User: How can a binder cover a site that mixes oily helix faces, a strand with backbone groups needing hydrogen bonds, and charged side chains? The target is a short-chain dehydrogenase/reductase from Alphaproteobacteria.

Target sequence: MSKQKIFLITGVSSGLGKAFAAGALAAGHHVIGTVRNGEAAADFSAQAPSRAHAIVIDVTDFGAIPDAVAKAERDVGPIDVLINNAGYGHEGIMEESPLDDIRRQFDVNVFGAVAMMKAVLPGMRQRRSGHIVNVTSMGGFITMPGITYYCGSKFASKAFPRRWARR

Starting minibinder, 89 residues: MDLEKDKLGHYLEILNFDNEESFRLYTDLKERKLYFELPFHPDDEDYEDDPEILKLLVKAFVKAVRDQFSSSYTFEVVFKDEDLRRLFE

The predicted pose of the binder on its target:
Amino acid sequence: MSKQKIFLITGVSSGLGKAFAAGALAAGHHVIGTVRNGEAAADFSAQAPSRAHAIVIDVTDFGAIPDAVAKAERDVGPIDVLINNAGYGHEGIMEESPLDDIRRQFDVNVFGAVAMMKAVLPGMRQRRSGHIVNVTSMGGFITMPGITYYCGSKFASKAFPRRWARR
Amino acid sequence: MDLEKDKLGHYLEILNFDNEESFRLYTDLKERKLYFELPFHPDDEDYEDDPEILKLLVKAFVKAVRDQFSSSYTFEVVFKDEDLRRLFE
Repeated sequence: MSKQKIFLITGVSSGLGKAFAAGALAAGHHVIGTVRNGEAAADFSAQAPSRAHAIVIDVTDFGAIPDAVAKAERDVGPIDVLINNAGYGHEGIMEESPLDDIRRQFDVNVFGAVAMMKAVLPGMRQRRSGHIVNVTSMGGFITMPGITYYCGSKFASKAFPRRWARR
Repeated sequence: MDLEKDKLGHYLEILNFDNEESFRLYTDLKERKLYFELPFHPDDEDYEDDPEILKLLVKAFVKAVRDQFSSSYTFEVVFKDEDLRRLFE
């Protein structure tokens, strides 16, 4: 019997985050999902009342993330898989964006993901177990100067020691 | 970074606590293909991993991508390795 895991997935209300959460729940795992409001929280929890756990949080509220993650680990258990999915990674920025929209994209896609990783990594390293999945979009970037979406994956890659090269 | 190779794709990076890995799913709209590029074999004994998590993520990702297009616009899924393909049979 496969061991039941605990997933933390940001942005489970739609898109890829919803798909990842649905898949993990169907496989019998617990999913802690972030949503933006109480209606979304109720909808998520209803998918599997004993295994779907919602957190109403904005991933750009960096100060609130450590406490929210710590509470979730107390209430549900140690997090085995973090999926950083919330933000524009699902929808992409296709056209010119105002500067405020660009800043919002960075806050969600980069700094929100970093805050989540900083919250889960200490426990994962202590247990020597865990996975972090970062979802980004590279589509359409050939025509964009400055490569502003070259971001979370490179940063996240440097958060762990390279064990792979020893083989 | 190879921008032309990545021009029409999504990037999915999976890391475990003790190493750095880059997994890649991208689309070629002209050829209607979804490519899976994985840095390791899921059944590698020397590597502490959980192939069920990998299968879950890939299946969910493929489904989410296909759902963005009409039923008349199909994609062929291409795995770099036959053993990876067998995980999804």

Reply: This binder pairs its first strand with the target strand around Ile132 to Thr136, and lays its first helix against target Leu16 and Phe20. Every structure and outcome here is computed, with no laboratory measurement behind it. Each candidate is compared with the baseline, the best design so far.

User: Characterise the effect of His10Leu, Glu13Tyr, Phe40Trp and Leu57Lys. Binder His10 grazes the target, Glu13 hydrogen-bonds to target Asn134 and Ser157, Phe40 meets target Trp164, and Leu57 rests on target Phe20.

Reply: Unfavourable: predicted binding suffers. No reliable pose emerges, so the new contacts are unknown. A lysine charge against target Phe20 could be costly, but any of the substitutions may contribute.

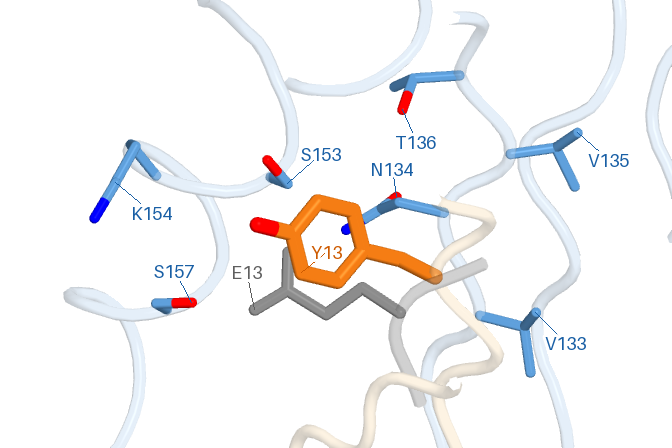
Glu13Tyr is overlaid on the baseline pose near target Asn134 and Ser157, with the old side chain gray, the new one orange and target residues blue. Throughout, dashed lines are the polar contacts of just the one model drawn; the description keeps to bonds found in a majority of the models.

User: True or false: Leu15Thr, Ile53Trp and Phe61Ile would boost affinity. Binder Leu15 pairs its backbone with target Ile132, Ile53 touches target Lys5 and Val81, and Phe61 covers target Leu16 and Phe20.

Reply: False; predicted affinity goes down, and the binder cannot be placed with confidence. Reshaping three hydrophobic side chains at once may spoil the fit.

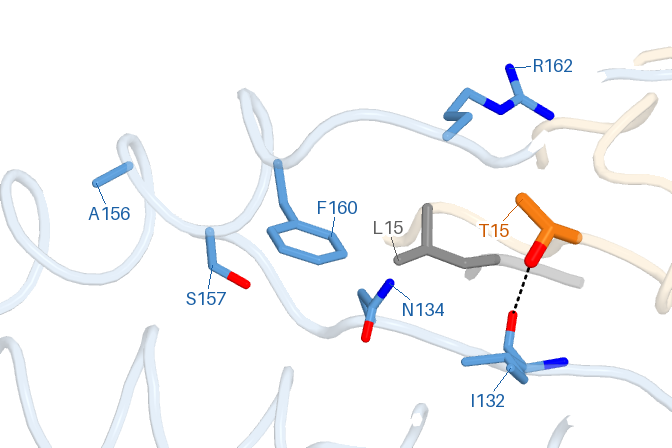
Leu15Thr is shown with target Ile132, Asn134 and Phe160.

User: Does a candidate with Leu15Val and Ala64Tyr bind more tightly or more loosely? Binder Leu15 bonds to target Ile132, and Ala64 touches target Leu16.

Reply: More tightly, in the prediction, so it becomes the baseline. Val15 keeps the backbone bond, while Tyr64 spreads over target Gly15, Leu16 and Ala19. The pose shifts, bringing binder Phe17 against target Leu121. The ring plausibly covers helix surface that alanine cannot reach, though neither substitution is tested alone.

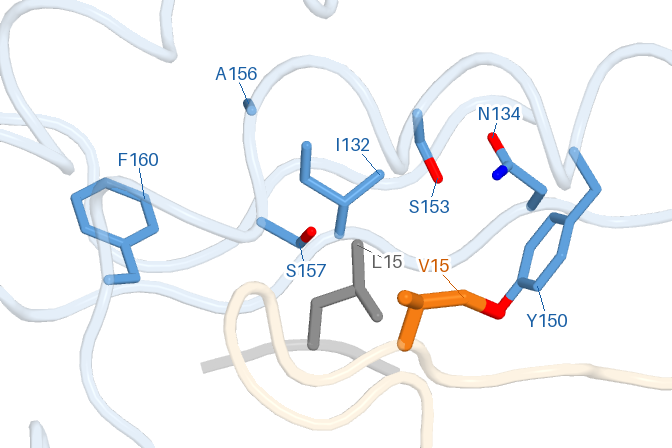
Leu15Val is shown with target Ile132, Asn134 and Ser157.

User: Hypothetically, would Glu13Gly, Phe61Met and Tyr64Leu make binding worse or better? Binder Glu13 pairs with target Asn134, Phe61 contacts target Leu16 and Phe20, and Tyr64 covers the patch just described.

Reply: Worse, as modelled, with no dependable pose to inspect. Glycine may loosen the pairing strand, and losing both rings may weaken the helix packing.

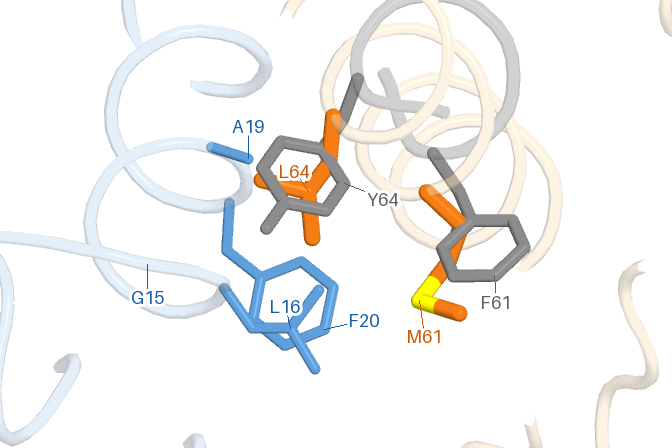
Tyr64Leu and Phe61Met appear with target Gly15, Leu16, Ala19 and Phe20.

User: Characterise the effect of Leu3Tyr and Leu56Glu. Binder Leu3 has no lasting target contact, while Leu56 lies against target Gly23 and Ala24.

Reply: Unfavourable: computed binding suffers. Tyr3 finds no partner, and Glu56 touches target Ala27 instead. The small, nonpolar patch probably offers a carboxylate little in return for shedding water.

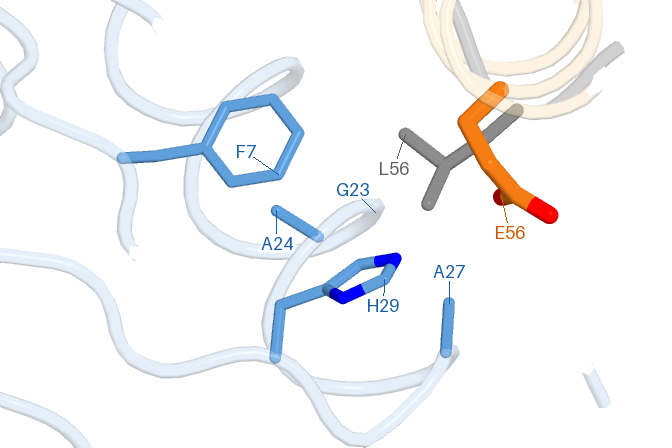
Leu56Glu appears with target Gly23, Ala24 and Ala27.

User: True or false: Asp44Gln and Glu52Val would raise affinity. Binder Asp44 makes no consistent contact, and Glu52 touches target Met1.

Reply: False; predicted affinity stays about level, and the baseline stands. Gln44 remains unengaged and Val52 meets target Ser2. Trading contacts at the end of the target chain seems to matter little.

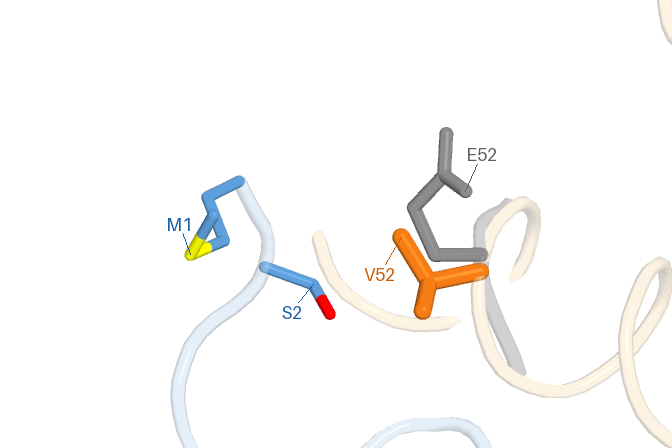
Glu52Val is shown beside target Met1 and Ser2.

User: Is binding tighter or looser with Met1Lys, Val15Met, Asp18Asn and Leu57Val? Binder Met1 is unengaged, Val15 pairs with target Ile132, Asp18 touches target Phe160, and Leu57 meets target Phe20.

Reply: Neither; it is expected to bind about as well. Met15 adds packing against target Ile132 and Val57 adds target Val133, while Asn18 loses its contact and Lys1 makes none. Gains and losses may cancel.

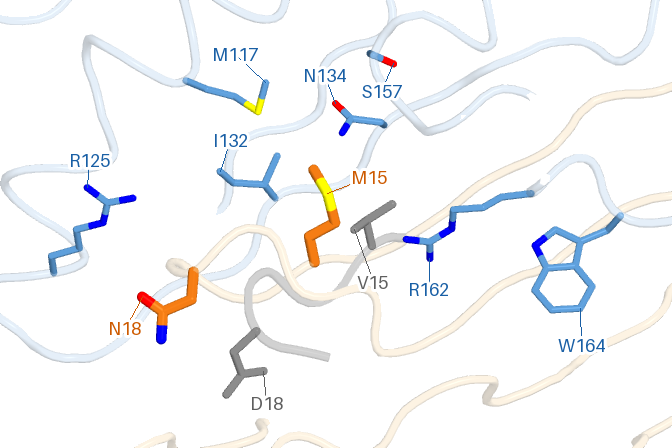
Val15Met and Asp18Asn appear with target Arg125, Ile132 and Asn134.

User: Would Gly9Thr and Leu12Arg make binding worse or better? Binder Gly9 brushes target Met138 and Gly139, and Leu12 sits against target Phe20 and Val133.

Reply: Neither better nor worse, by prediction. Thr9 has no stable partner, Arg12 meets target Leu16, and the shifted pose loses the backbone bonds to target Ile132 and Asn134. The contacts do not explain why this costs so little.

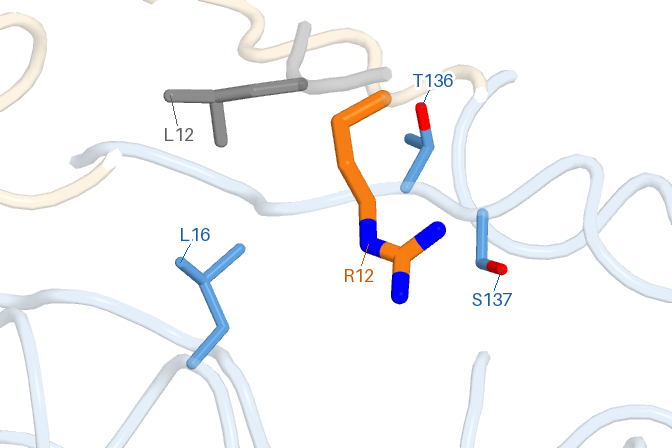
Leu12Arg appears near target Leu16, Thr136 and Ser137, with the old binder overlaid on the new pose.

User: Characterise the effect of His10Lys and Asn19Leu. Binder His10 skims target Leu16 and Ser137, and Asn19 only just reaches target Arg162.

Reply: Neutral: modelled binding is essentially unaltered. Lys10 grazes target Thr136. Leu19 picks up target Leu121 as binder Phe17 lets go of it, which may be an even exchange.

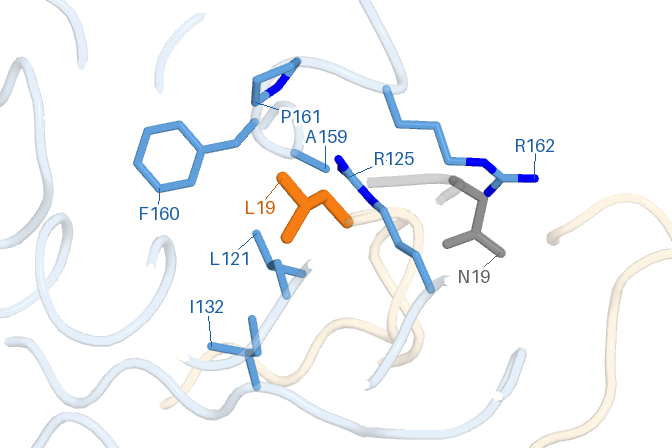
Asn19Leu appears near target Leu121 and Arg162, with the old binder overlaid on the new pose.

User: True or false: Phe17Val, Asp18Lys and Asp46Pro would boost affinity. Binder Phe17 contacts target Leu121, Met124, Gly130, Ile132 and Phe160. Binder Asp18 also touches that phenylalanine, and Asp46 meets target Arg162 and Arg163.

Reply: True, predicted affinity rises by a large margin, making this the baseline. Val17 nestles among target Leu121, Met124 and Arg125 and forms a backbone hydrogen bond with target Gly130. Lys18 lies along target Arg128, Pro46 has no steady partner, and binder Asp49 gains a hydrogen bond to target His131. The smaller valine may let the loop settle closer, but the credit belongs to the set.

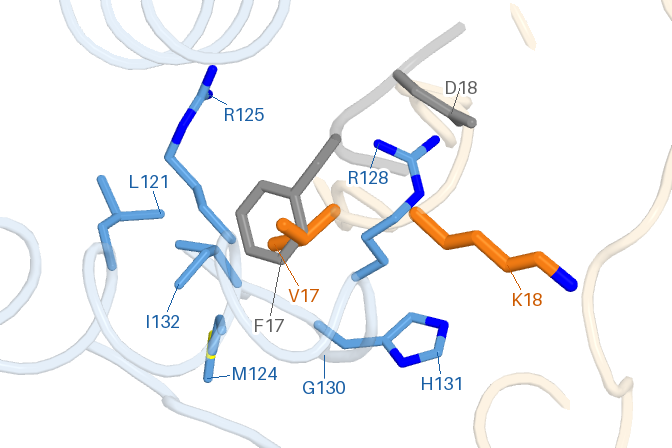
Phe17Val and Asp18Lys are shown with target Leu121, Met124, Arg128 and Gly130.

User: Do Tyr11Thr, Pro42Ile, Asp49Leu and Leu56Phe tighten or loosen binding? Binder Tyr11 pairs with target Thr136 and touches target Met138, Pro42 is unengaged, Asp49 bonds to target His131, and Leu56 contacts target Phe7, Gly23 and Ala24.

Reply: They loosen it, in the prediction. Thr11 keeps the backbone pairing but loses target Met138, and neither Ile42 nor Leu49 holds a contact. Phe56 adds target Phe20. The lost packing and hydrogen bond may outweigh that gain, or the ring may be too bulky.

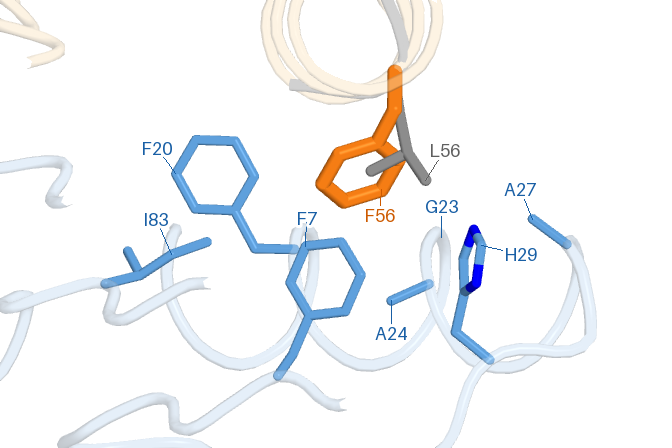
Leu56Phe appears with target Phe7, Phe20, Gly23 and Ala24.

User: Hypothetically, would Ile14Trp, Val17Asn and Asp43Gln be worse or better? Binder Ile14 touches target Val133, Val17 occupies the patch around target Leu121 and Met124, and Asp43 has no regular partner.

Reply: Worse, as computed. Trp14 adds target His131 and Gln43 stays free, but Asn17 merely grazes target Gly130, without the backbone bond. Binder Lys18 also leaves target Arg128. A polar amide probably anchors this loop poorly on a hydrophobic patch.

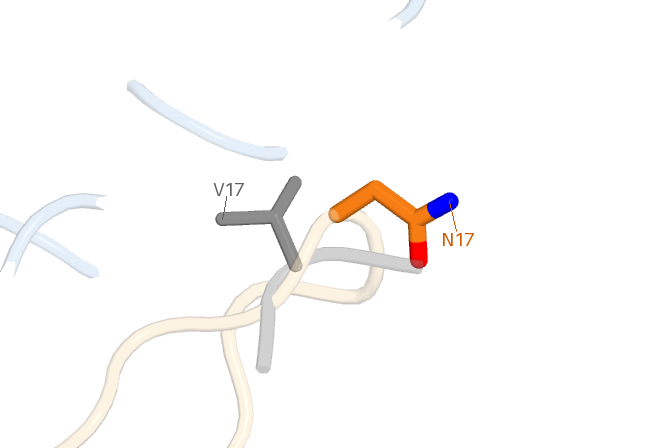
Val17Asn is shown with the old binder overlaid on the new pose and no target residue near enough to draw.

User: Characterise the effect of Lys18Met and Ala60Val. Binder Lys18 rests on target Arg128, and Ala60 on target Phe20.

Reply: Neutral: predicted binding hardly changes. Met18 keeps the same contact, and Val60 adds target Ala19. This suggests that binder position 18 does not need a positive charge.

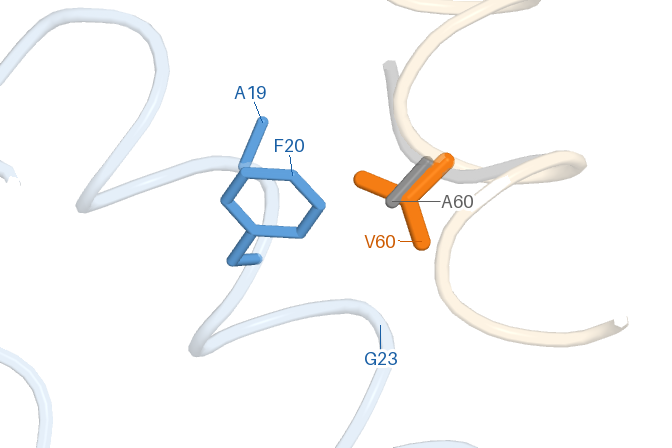
Ala60Val appears with target Ala19, Phe20 and Gly23.

User: True or false: Tyr11Arg, Arg24Glu, Pro39Glu and Asp50Glu would increase affinity. Binder Tyr11 engages target Thr136 and Met138, while the others lack persistent contacts.

Reply: True, predicted affinity goes up, and this becomes the baseline. Glu24 forms salt bridges with target Arg163 and Arg167, Glu39 with target Arg163, and Glu50 with target Lys5. Arg11 keeps the backbone pairing but sits near the like charge of target Arg167. Matching acids to the basic residues probably outweighs that repulsion, although no substitution is isolated.

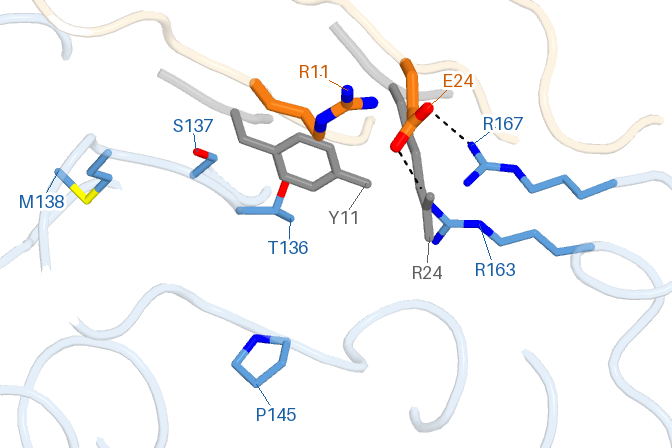
Tyr11Arg and Arg24Glu are shown with target Thr136, Arg163 and Arg167.

User: Does the candidate with Ser22Arg and Phe61Tyr bind more tightly or more loosely? Binder Ser22 has no settled contact, and Phe61 touches target Leu16.

Reply: Neither; it is modelled to bind about as well. Arg22 brushes target Ser153, and Tyr61 stays on target Leu16, presumably because the ring is preserved.

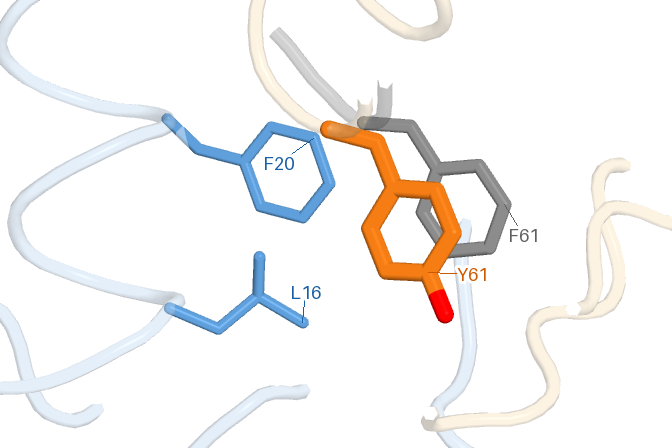
Phe61Tyr appears beside target Leu16 and Phe20.

User: Would Lys7Leu, His10Pro and Leu57Ile make binding worse or better? Binder Lys7 is unengaged, His10 skims target Ser137, and Leu57 meets target Phe20.

Reply: Neither, by prediction. Leu7 stays free and Pro10 keeps the light contact. Ile57 adds target Val133, while binder Val15 loses a contact with target Cys151. Isoleucine likely does much the same job as leucine.

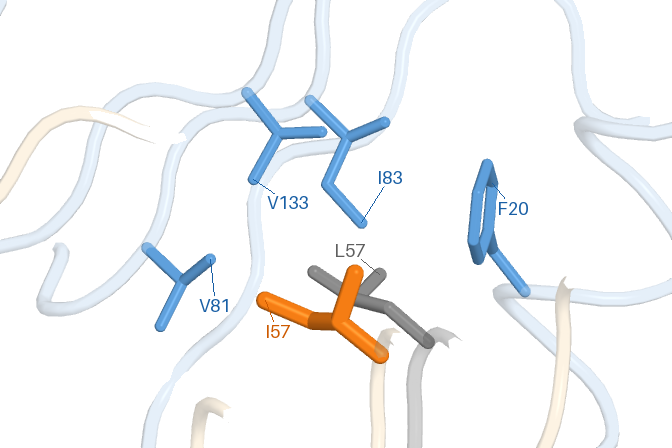
Leu57Ile is shown with target Phe20, Val81, Ile83 and Val133.

User: Which design comes out best, and what does this target want from a binder?

Reply: The best carries Leu15Val, Ala64Tyr, Phe17Val, Asp18Lys, Asp46Pro, Tyr11Arg, Arg24Glu, Pro39Glu and Asp50Glu. It is predicted to bind far better than the start, with a confidently modelled interface.

Final sequence: MDLEKDKLGHRLEIVNVKNEESFELYTDLKERKLYFELEFHPDDEPYEDEPEILKLLVKAFVKYVRDQFSSSYTFEVVFKDEDLRRLFE

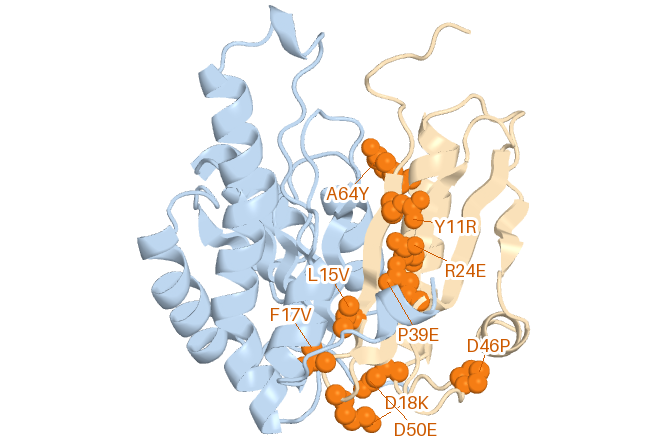
The whole final complex has the target in pale blue and the binder in pale orange, with side chains that differ from the start as orange spheres.

The predictions favour a binder strand whose positions 11, 13 and 15 pair with the backbone of target Thr136, Asn134 and Ile132, followed by a compact hydrophobic residue at 17 against target Leu121 and Met124. On the binder helix, they favour leucine at 56 by target Gly23 and Ala24, aliphatic residues at 57 and 60 over target Phe20, and aromatic rings at 61 and 64 around target Leu16. Glutamates at binder positions 24, 39 and 50 complement target Arg163, Arg167 and Lys5.

Candidates with a charge at binder position 56 or 57, asparagine at 17, or glycine or tyrosine at 13 are predicted to bind worse, as are those that give up the helix's rings at 61 or 64. Those changes look best avoided, though each comes with other substitutions, so its own effect remains an inference.